# Changing a nanobody against an alphaproteobacterial peptidase

The target is a peptidase from Alphaproteobacteria, possibly just one domain of it.

Target sequence: MFRWLCPVVMLALAAPALADDDDHDRARAAVERGAILTLNRILEVAARDTPGRVIDVSLDEDDGRYVYEVEIIGRGGQIVEMKIDAASGRILEREIDD

The binder is a nanobody, with this starting sequence: QVQLVESGGGVVQAGGSLRLSCAASGSIFSFLNSAWYRQAPGNVRRLVAAISSDGSSTNYEDSVRGRFTISRDNAENTVSLQMNSLKPEDTAIYYCNVGLNVRRLGQDFESWGQGTQVTVSS

Computed backbone of the complex, before any changes:
Amino acid sequence: MFRWLCPVVMLALAAPALADDDDHDRARAAVERGAILTLNRILEVAARDTPGRVIDVSLDEDDGRYVYEVEIIGRGGQIVEMKIDAASGRILEREIDD
Amino acid sequence: QVQLVESGGGVVQAGGSLRLSCAASGSIFSFLNSAWYRQAPGNVRRLVAAISSDGSSTNYEDSVRGRFTISRDNAENTVSLQMNSLKPEDTAIYYCNVGLNVRRLGQDFESWGQGTQVTVSS
């Protein structure tokens, strides 16, 4: 058991995903200054669009614009990739793989 | 943030059973992995059981395997821990936990319950 951030070691069912501290710090700062929505809000948008299991979430920055990329396995086994504008929660791109 | 409310703790005789329940708020529970942890006096918090977001995979600490069962109900936003054949060494504060295991996401996506005491008397 690691002394710091014990809750982040909740990885009993999947390989550990090491948080990128720079991405975490940038996302937290952006939320605190009101530039982007909380991750909870972004995931609510994704859950409403595609029920299923989240495979991956990442935050990209392009020219000062933040975009969440969310990858979900839907109930039918299809993989849905979404790009969601972090500031507005609007789904910018949606791609079904399979 | 997902809010978690635990229930079902209490005092029970050795050999008895308890069922812990954890109710989660919000619409994203079905995305989240869930777990129960416990912390005995003077010890660190340790994983007891974990269940994947869709319920397809479970994992148990060796000392509880075969006696404890984790389950979830995504329609009711709950995760439960059925604890059978309880022993005095199971005495601890039990905590519900949810979170996402992702490669690039920060630690902000994790929530804990307040804990519920389980006491097993001999």

The target site combines a helical face, including Leu39, Asn40 and Leu43, with a strand running from Val54 to Leu59. The nanobody approaches mainly through its CDR1 and CDR3 loops. Numbering is sequential along each chain, without an antibody scheme.

All structures and binding outcomes here are computed, not measured. Each mutant changes one binder residue and is compared with the parent sequence, the best design so far.

## Asn101→Phe

Q: How does Asn101→Phe affect binding?

A: Predicted binding is impaired. Asn101, in CDR3, has no steady target contact, and the phenylalanine mutant cannot be placed reliably, so contacts do not explain the loss.

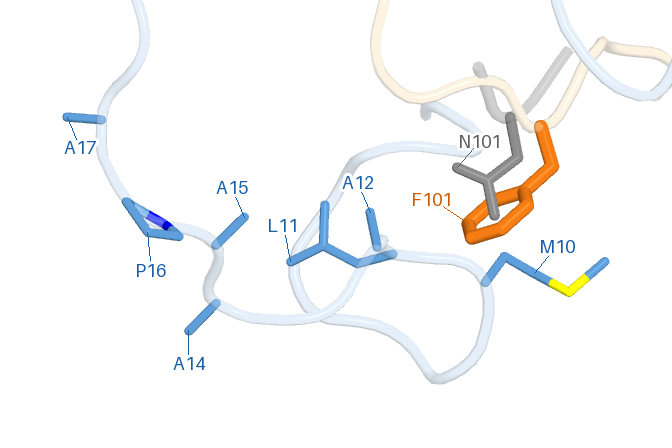
Asn101→Phe near target Met10, Leu11 and Ala14, with the old side chain gray, the new one orange and the target blue. Throughout, dashed lines are the polar contacts of just the one model drawn; the description keeps to bonds found in a majority of the models.

## Asn101→Leu

Q: Is Asn101→Leu worth synthesizing for tighter binding?

A: No, it is predicted to bind worse, again with an uncertain pose. Asparagine may support the loop's shape in a way neither hydrophobic replacement can.

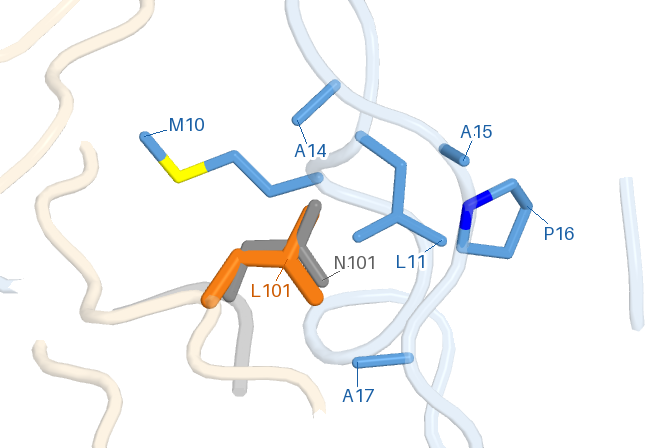
Asn101→Leu laid onto the parent's pose, with target Met10, Leu11 and Pro16.

## Arg104→Ile

Q: What's the verdict on Arg104→Ile?

A: Neutral, with predicted binding about unchanged. This CDR3 arginine forms a salt bridge with target Asp23 and touches Ser58. Isoleucine instead meets Leu39 and Val57 in a shifted pose, while binder Leu100 and Phe109 lose their helix contacts. Gains and losses may cancel.

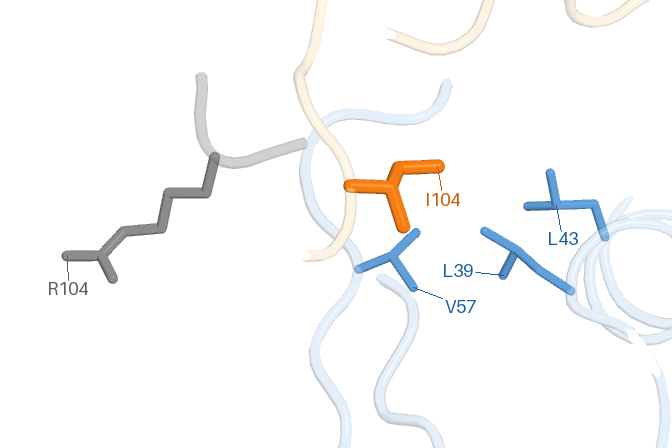
Arg104→Ile with target Leu39, Leu43 and Val57, the old binder laid onto the new pose.

## Gly106→Pro

Q: What does Gly106→Pro do to binding?

A: Predicted binding improves greatly. Glycine only grazes target His24, whereas proline rests against Val57, Ser58 and Leu59. The pose shifts: binder Val102 reaches Val54 and Ile55, and Arg104 gains a backbone hydrogen bond to Asp56, though Leu100 leaves Leu43. The ring probably stiffens CDR3 while supplying nonpolar surface. This mutant becomes the parent sequence.

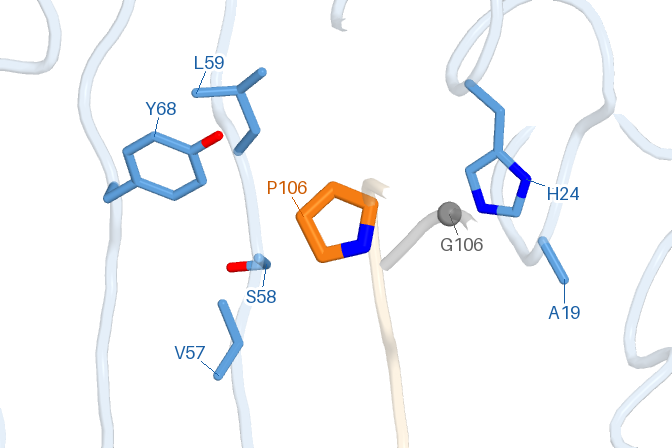
Gly106→Pro with target His24, Val57, Ser58 and Leu59.

## Arg104→Gly

Q: Is Arg104→Gly worth making for tighter binding?

A: No, weaker binding is expected. Arginine now touches target Leu18 and Ser58, besides its backbone bond to Asp56. Glycine only brushes His24 and Val57, and binder Pro106 slips off the strand, perhaps because the loop becomes more flexible.

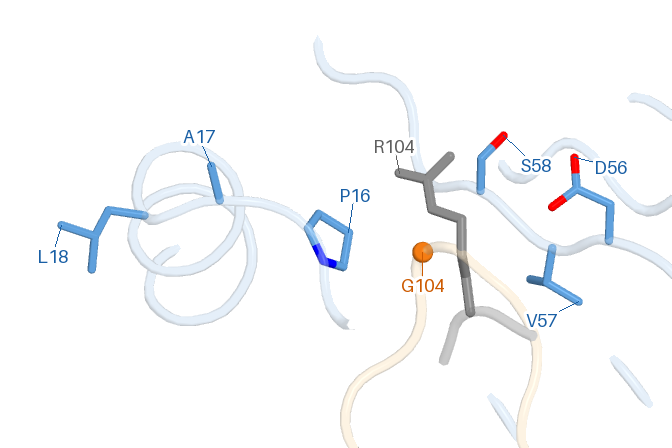
Arg104→Gly with target Leu18, Asp56, Val57 and Ser58.

## Pro106→Leu

Q: What's the verdict on Pro106→Leu?

A: Unfavourable, with much weaker predicted binding. The pose shifts, and leucine meets target Asp20 instead of Val57, Ser58 and Leu59. Hydrophobicity alone seems unable to replace proline's ring.

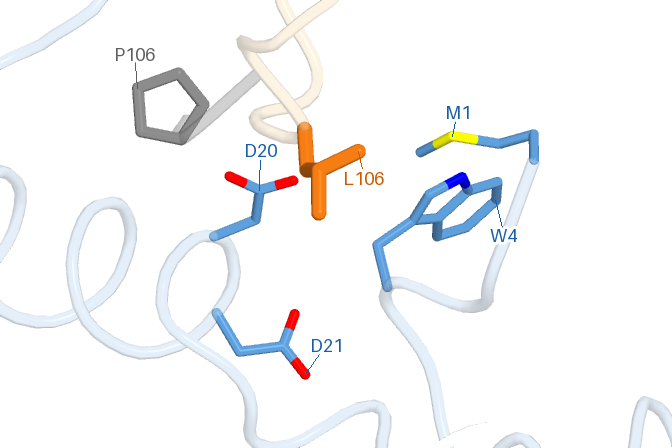
Pro106→Leu with target Asp20 and Asp21, the old binder laid onto the new pose.

## Ile28→Leu

Q: How does binding respond to Ile28→Leu?

A: It is predicted to weaken. This CDR1 residue still touches target Leu43 and Glu44 and adds Asn40 as the pose shifts. The contacts offer no clear explanation, though isoleucine's branching may fit the helix better.

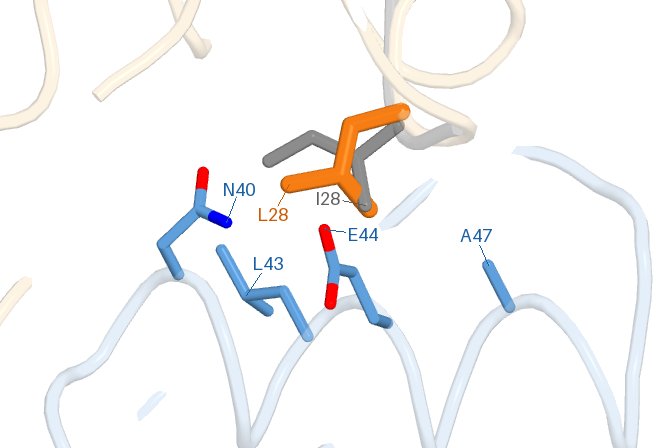
Ile28→Leu with target Asn40, Leu43 and Glu44.

## Arg104→Gln

Q: Should I synthesize Arg104→Gln if I want tighter binding?

A: No, the model expects it to bind worse. Glutamine loses the contacts with target Leu18 and Ser58 and the backbone bond to Asp56, only skimming Asp20 and Val57. A shorter, uncharged side chain may suit this acidic neighbourhood less well.

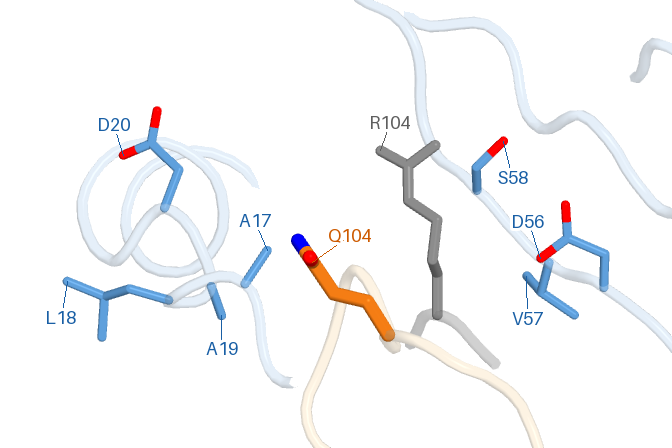
Arg104→Gln with target Leu18, Asp20, Asp56 and Val57.

## Val102→Ala

Q: What's the verdict on Val102→Ala?

A: Favourable: predicted binding improves. Valine, in CDR3, touches target Val54, Ile55 and Asp56, while alanine keeps only Ile55. However, binder Leu100 gains Leu43 and Val54, and Arg104 settles against Asp56, although Pro106 loses Ser58. Less bulk probably lets the neighbours sit closer. The parent sequence now carries both Gly106→Pro and Val102→Ala.

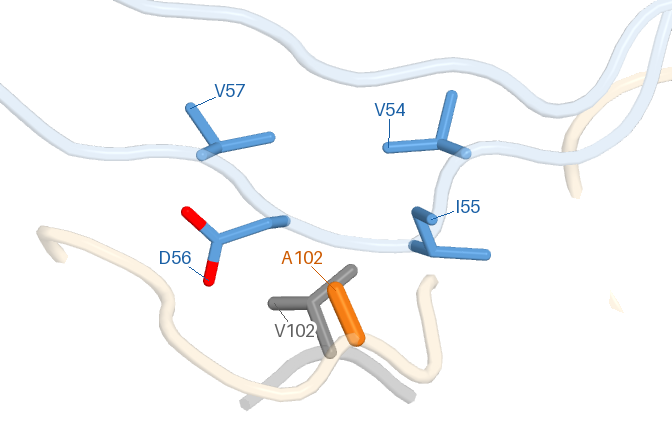
Val102→Ala with target Val54, Ile55 and Asp56.

## Arg104→Ser

Q: Characterise the binding outcome of Arg104→Ser.

A: Binding is impaired in the model. In this parent, arginine lies against target Asp56 and forms a salt bridge with it. Serine keeps the backbone bonds to Asp56 and Val57 and hydrogen-bonds to Asp56, but the pose shifts. That bond apparently cannot replace arginine's length and charge.

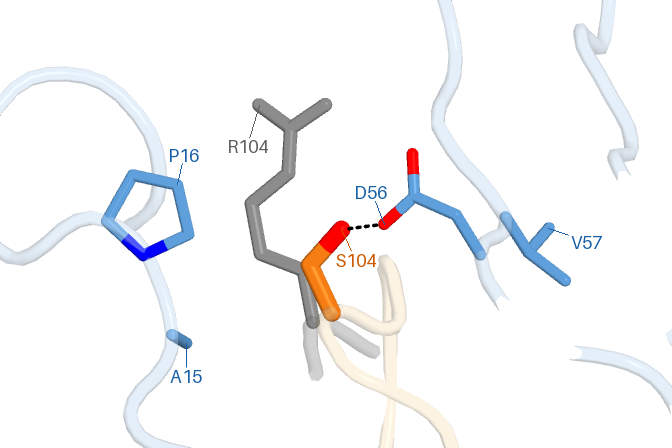
Arg104→Ser with target Asp56 and Val57, the old binder laid onto the new pose.

## Pro106→Ile

Q: Is Pro106→Ile worth synthesizing for tighter binding?

A: No, it is predicted to bind far worse. Proline now nestles among target Leu39, Val57, Leu59 and Tyr68, with a backbone hydrogen bond to His24. Isoleucine retains only Leu59, and binder Ala102 loses Ile55. As with leucine, the missing ring is the likely cause.

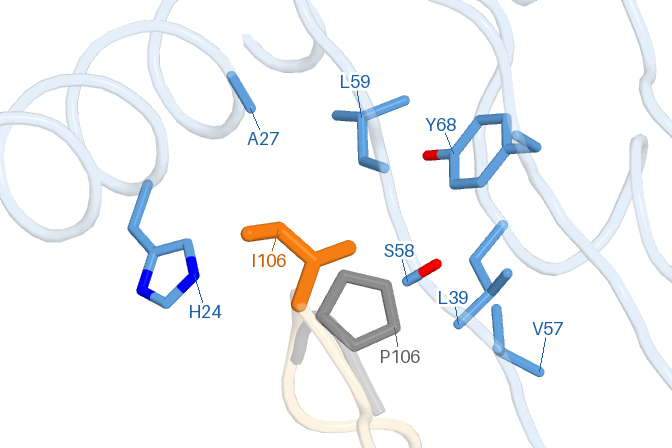
Pro106→Ile with target His24, Leu39, Val57, Leu59 and Tyr68.

## Phe31→Tyr

Q: What's the verdict on Phe31→Tyr?

A: Neutral. Computed binding is about the same. Either ring at this CDR1 position sits among target Leu43, Ala46, Ala47, Gly52, Val54 and Ile72. Tyrosine adds hydrogen bonds to the backbone of Ala46, Ala47 and Thr50 in a shifted pose, but the cost of burying its hydroxyl may offset them. Phenylalanine stays.

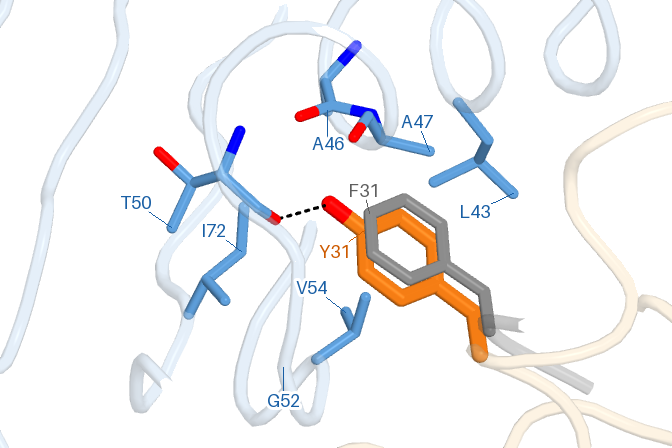
Phe31→Tyr with target Leu43, Ala46, Ala47, Thr50 and Val54.

## Leu100→Phe

Q: What effect does Leu100→Phe have on binding?

A: Predicted binding is severely impaired. Both side chains touch target Leu43 and Val54, and binder Gln107 even gains a hydrogen bond to Tyr68. Contacts do not account for the drop; the larger, rigid ring may crowd the base of CDR3.

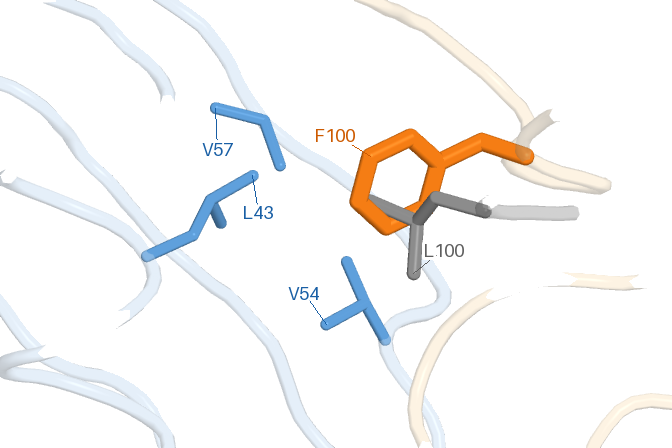
Leu100→Phe with target Leu43, Val54 and Val57.

## Ala102→Gly

Q: If tighter binding is the goal, is Ala102→Gly worth making?

A: No, much weaker binding is expected. Glycine loses target Ile55 and scarcely reaches Asp56 and Val57, and the nanobody adopts a different pose. Alanine's methyl group probably both anchors and restrains the loop.

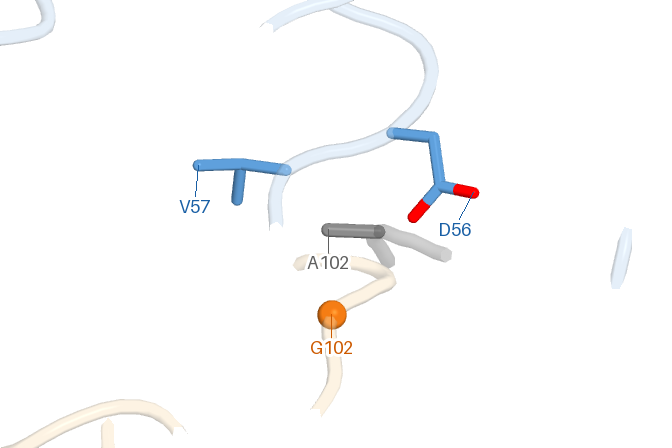
Ala102→Gly with target Asp56 and Val57, the old binder laid onto the new pose.

## Arg104→Lys

Q: What's the verdict on Arg104→Lys?

A: Neutral, with little difference in predicted binding. Lysine still lies against target Asp56 and keeps the backbone bonds to Asp56 and Val57. The salt bridge goes, as do some contacts of binder Ala102 and Pro106. A long, positive side chain seems sufficient here, even without that bridge. Arginine stays.

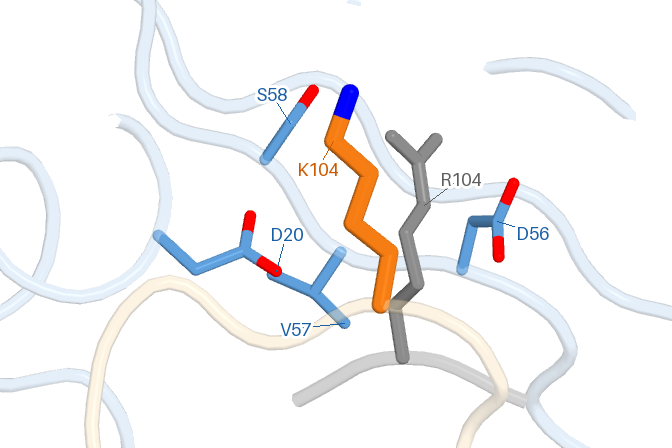
Arg104→Lys with target Asp20, Asp56, Val57 and Ser58.

## Ala102→Trp

Q: How does Ala102→Trp affect binding?

A: Predicted binding falls sharply. Alanine fits against target Ile55, whereas the tryptophan mutant yields no trustworthy pose. The large ring is probably too bulky to lie beside the strand.

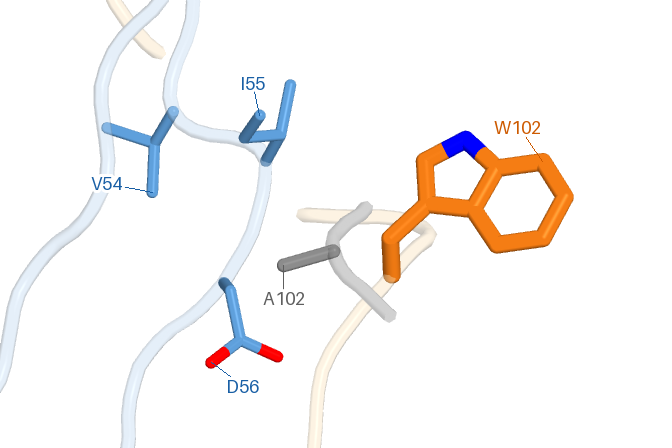
Ala102→Trp laid onto the parent's pose, with target Val54, Ile55 and Asp56.

## The resulting design

The best design is Val102→Ala + Gly106→Pro. It is predicted to bind far better than the starting nanobody, with a confidently modelled interface.

Final sequence: QVQLVESGGGVVQAGGSLRLSCAASGSIFSFLNSAWYRQAPGNVRRLVAAISSDGSSTNYEDSVRGRFTISRDNAENTVSLQMNSLKPEDTAIYYCNVGLNARRLPQDFESWGQGTQVTVSS

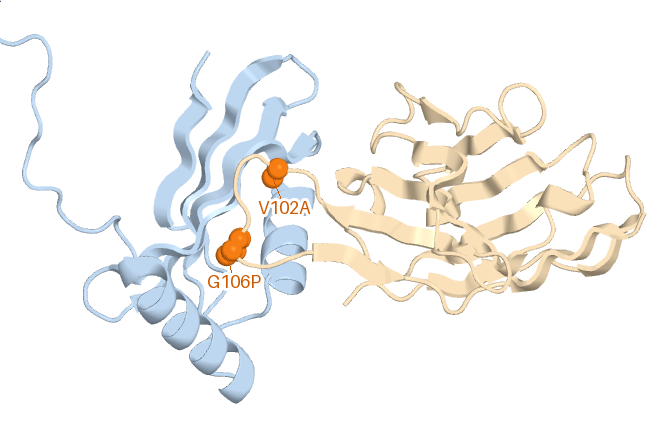
The whole complex, with the target pale blue, the binder pale orange and the changed side chains as orange spheres.

## What this target wants

The predictions favour nonpolar side chains against the target's helix, together with a CDR3 whose backbone pairs with the strand. Binder Ile28 covers target Leu43 and Glu44, aromatic Phe31 (or tyrosine) sits between helix and strands, and Leu100 spans Leu43 and Val54. Gln107 and Phe109 add contact around Leu39. Binder Arg103, Arg104 and Leu105 make backbone hydrogen bonds with target Ile55 and Val57.

Within CDR3, the model prefers proline at 106, a small alanine at 102 and, with that proline present, arginine or lysine at 104 beside target Asp56. It disfavours glycine or bulk at 102, leucine or isoleucine at 106, and glycine, serine or glutamine at 104. Also avoid phenylalanine at 100, leucine at 28, and phenylalanine or leucine in place of Asn101.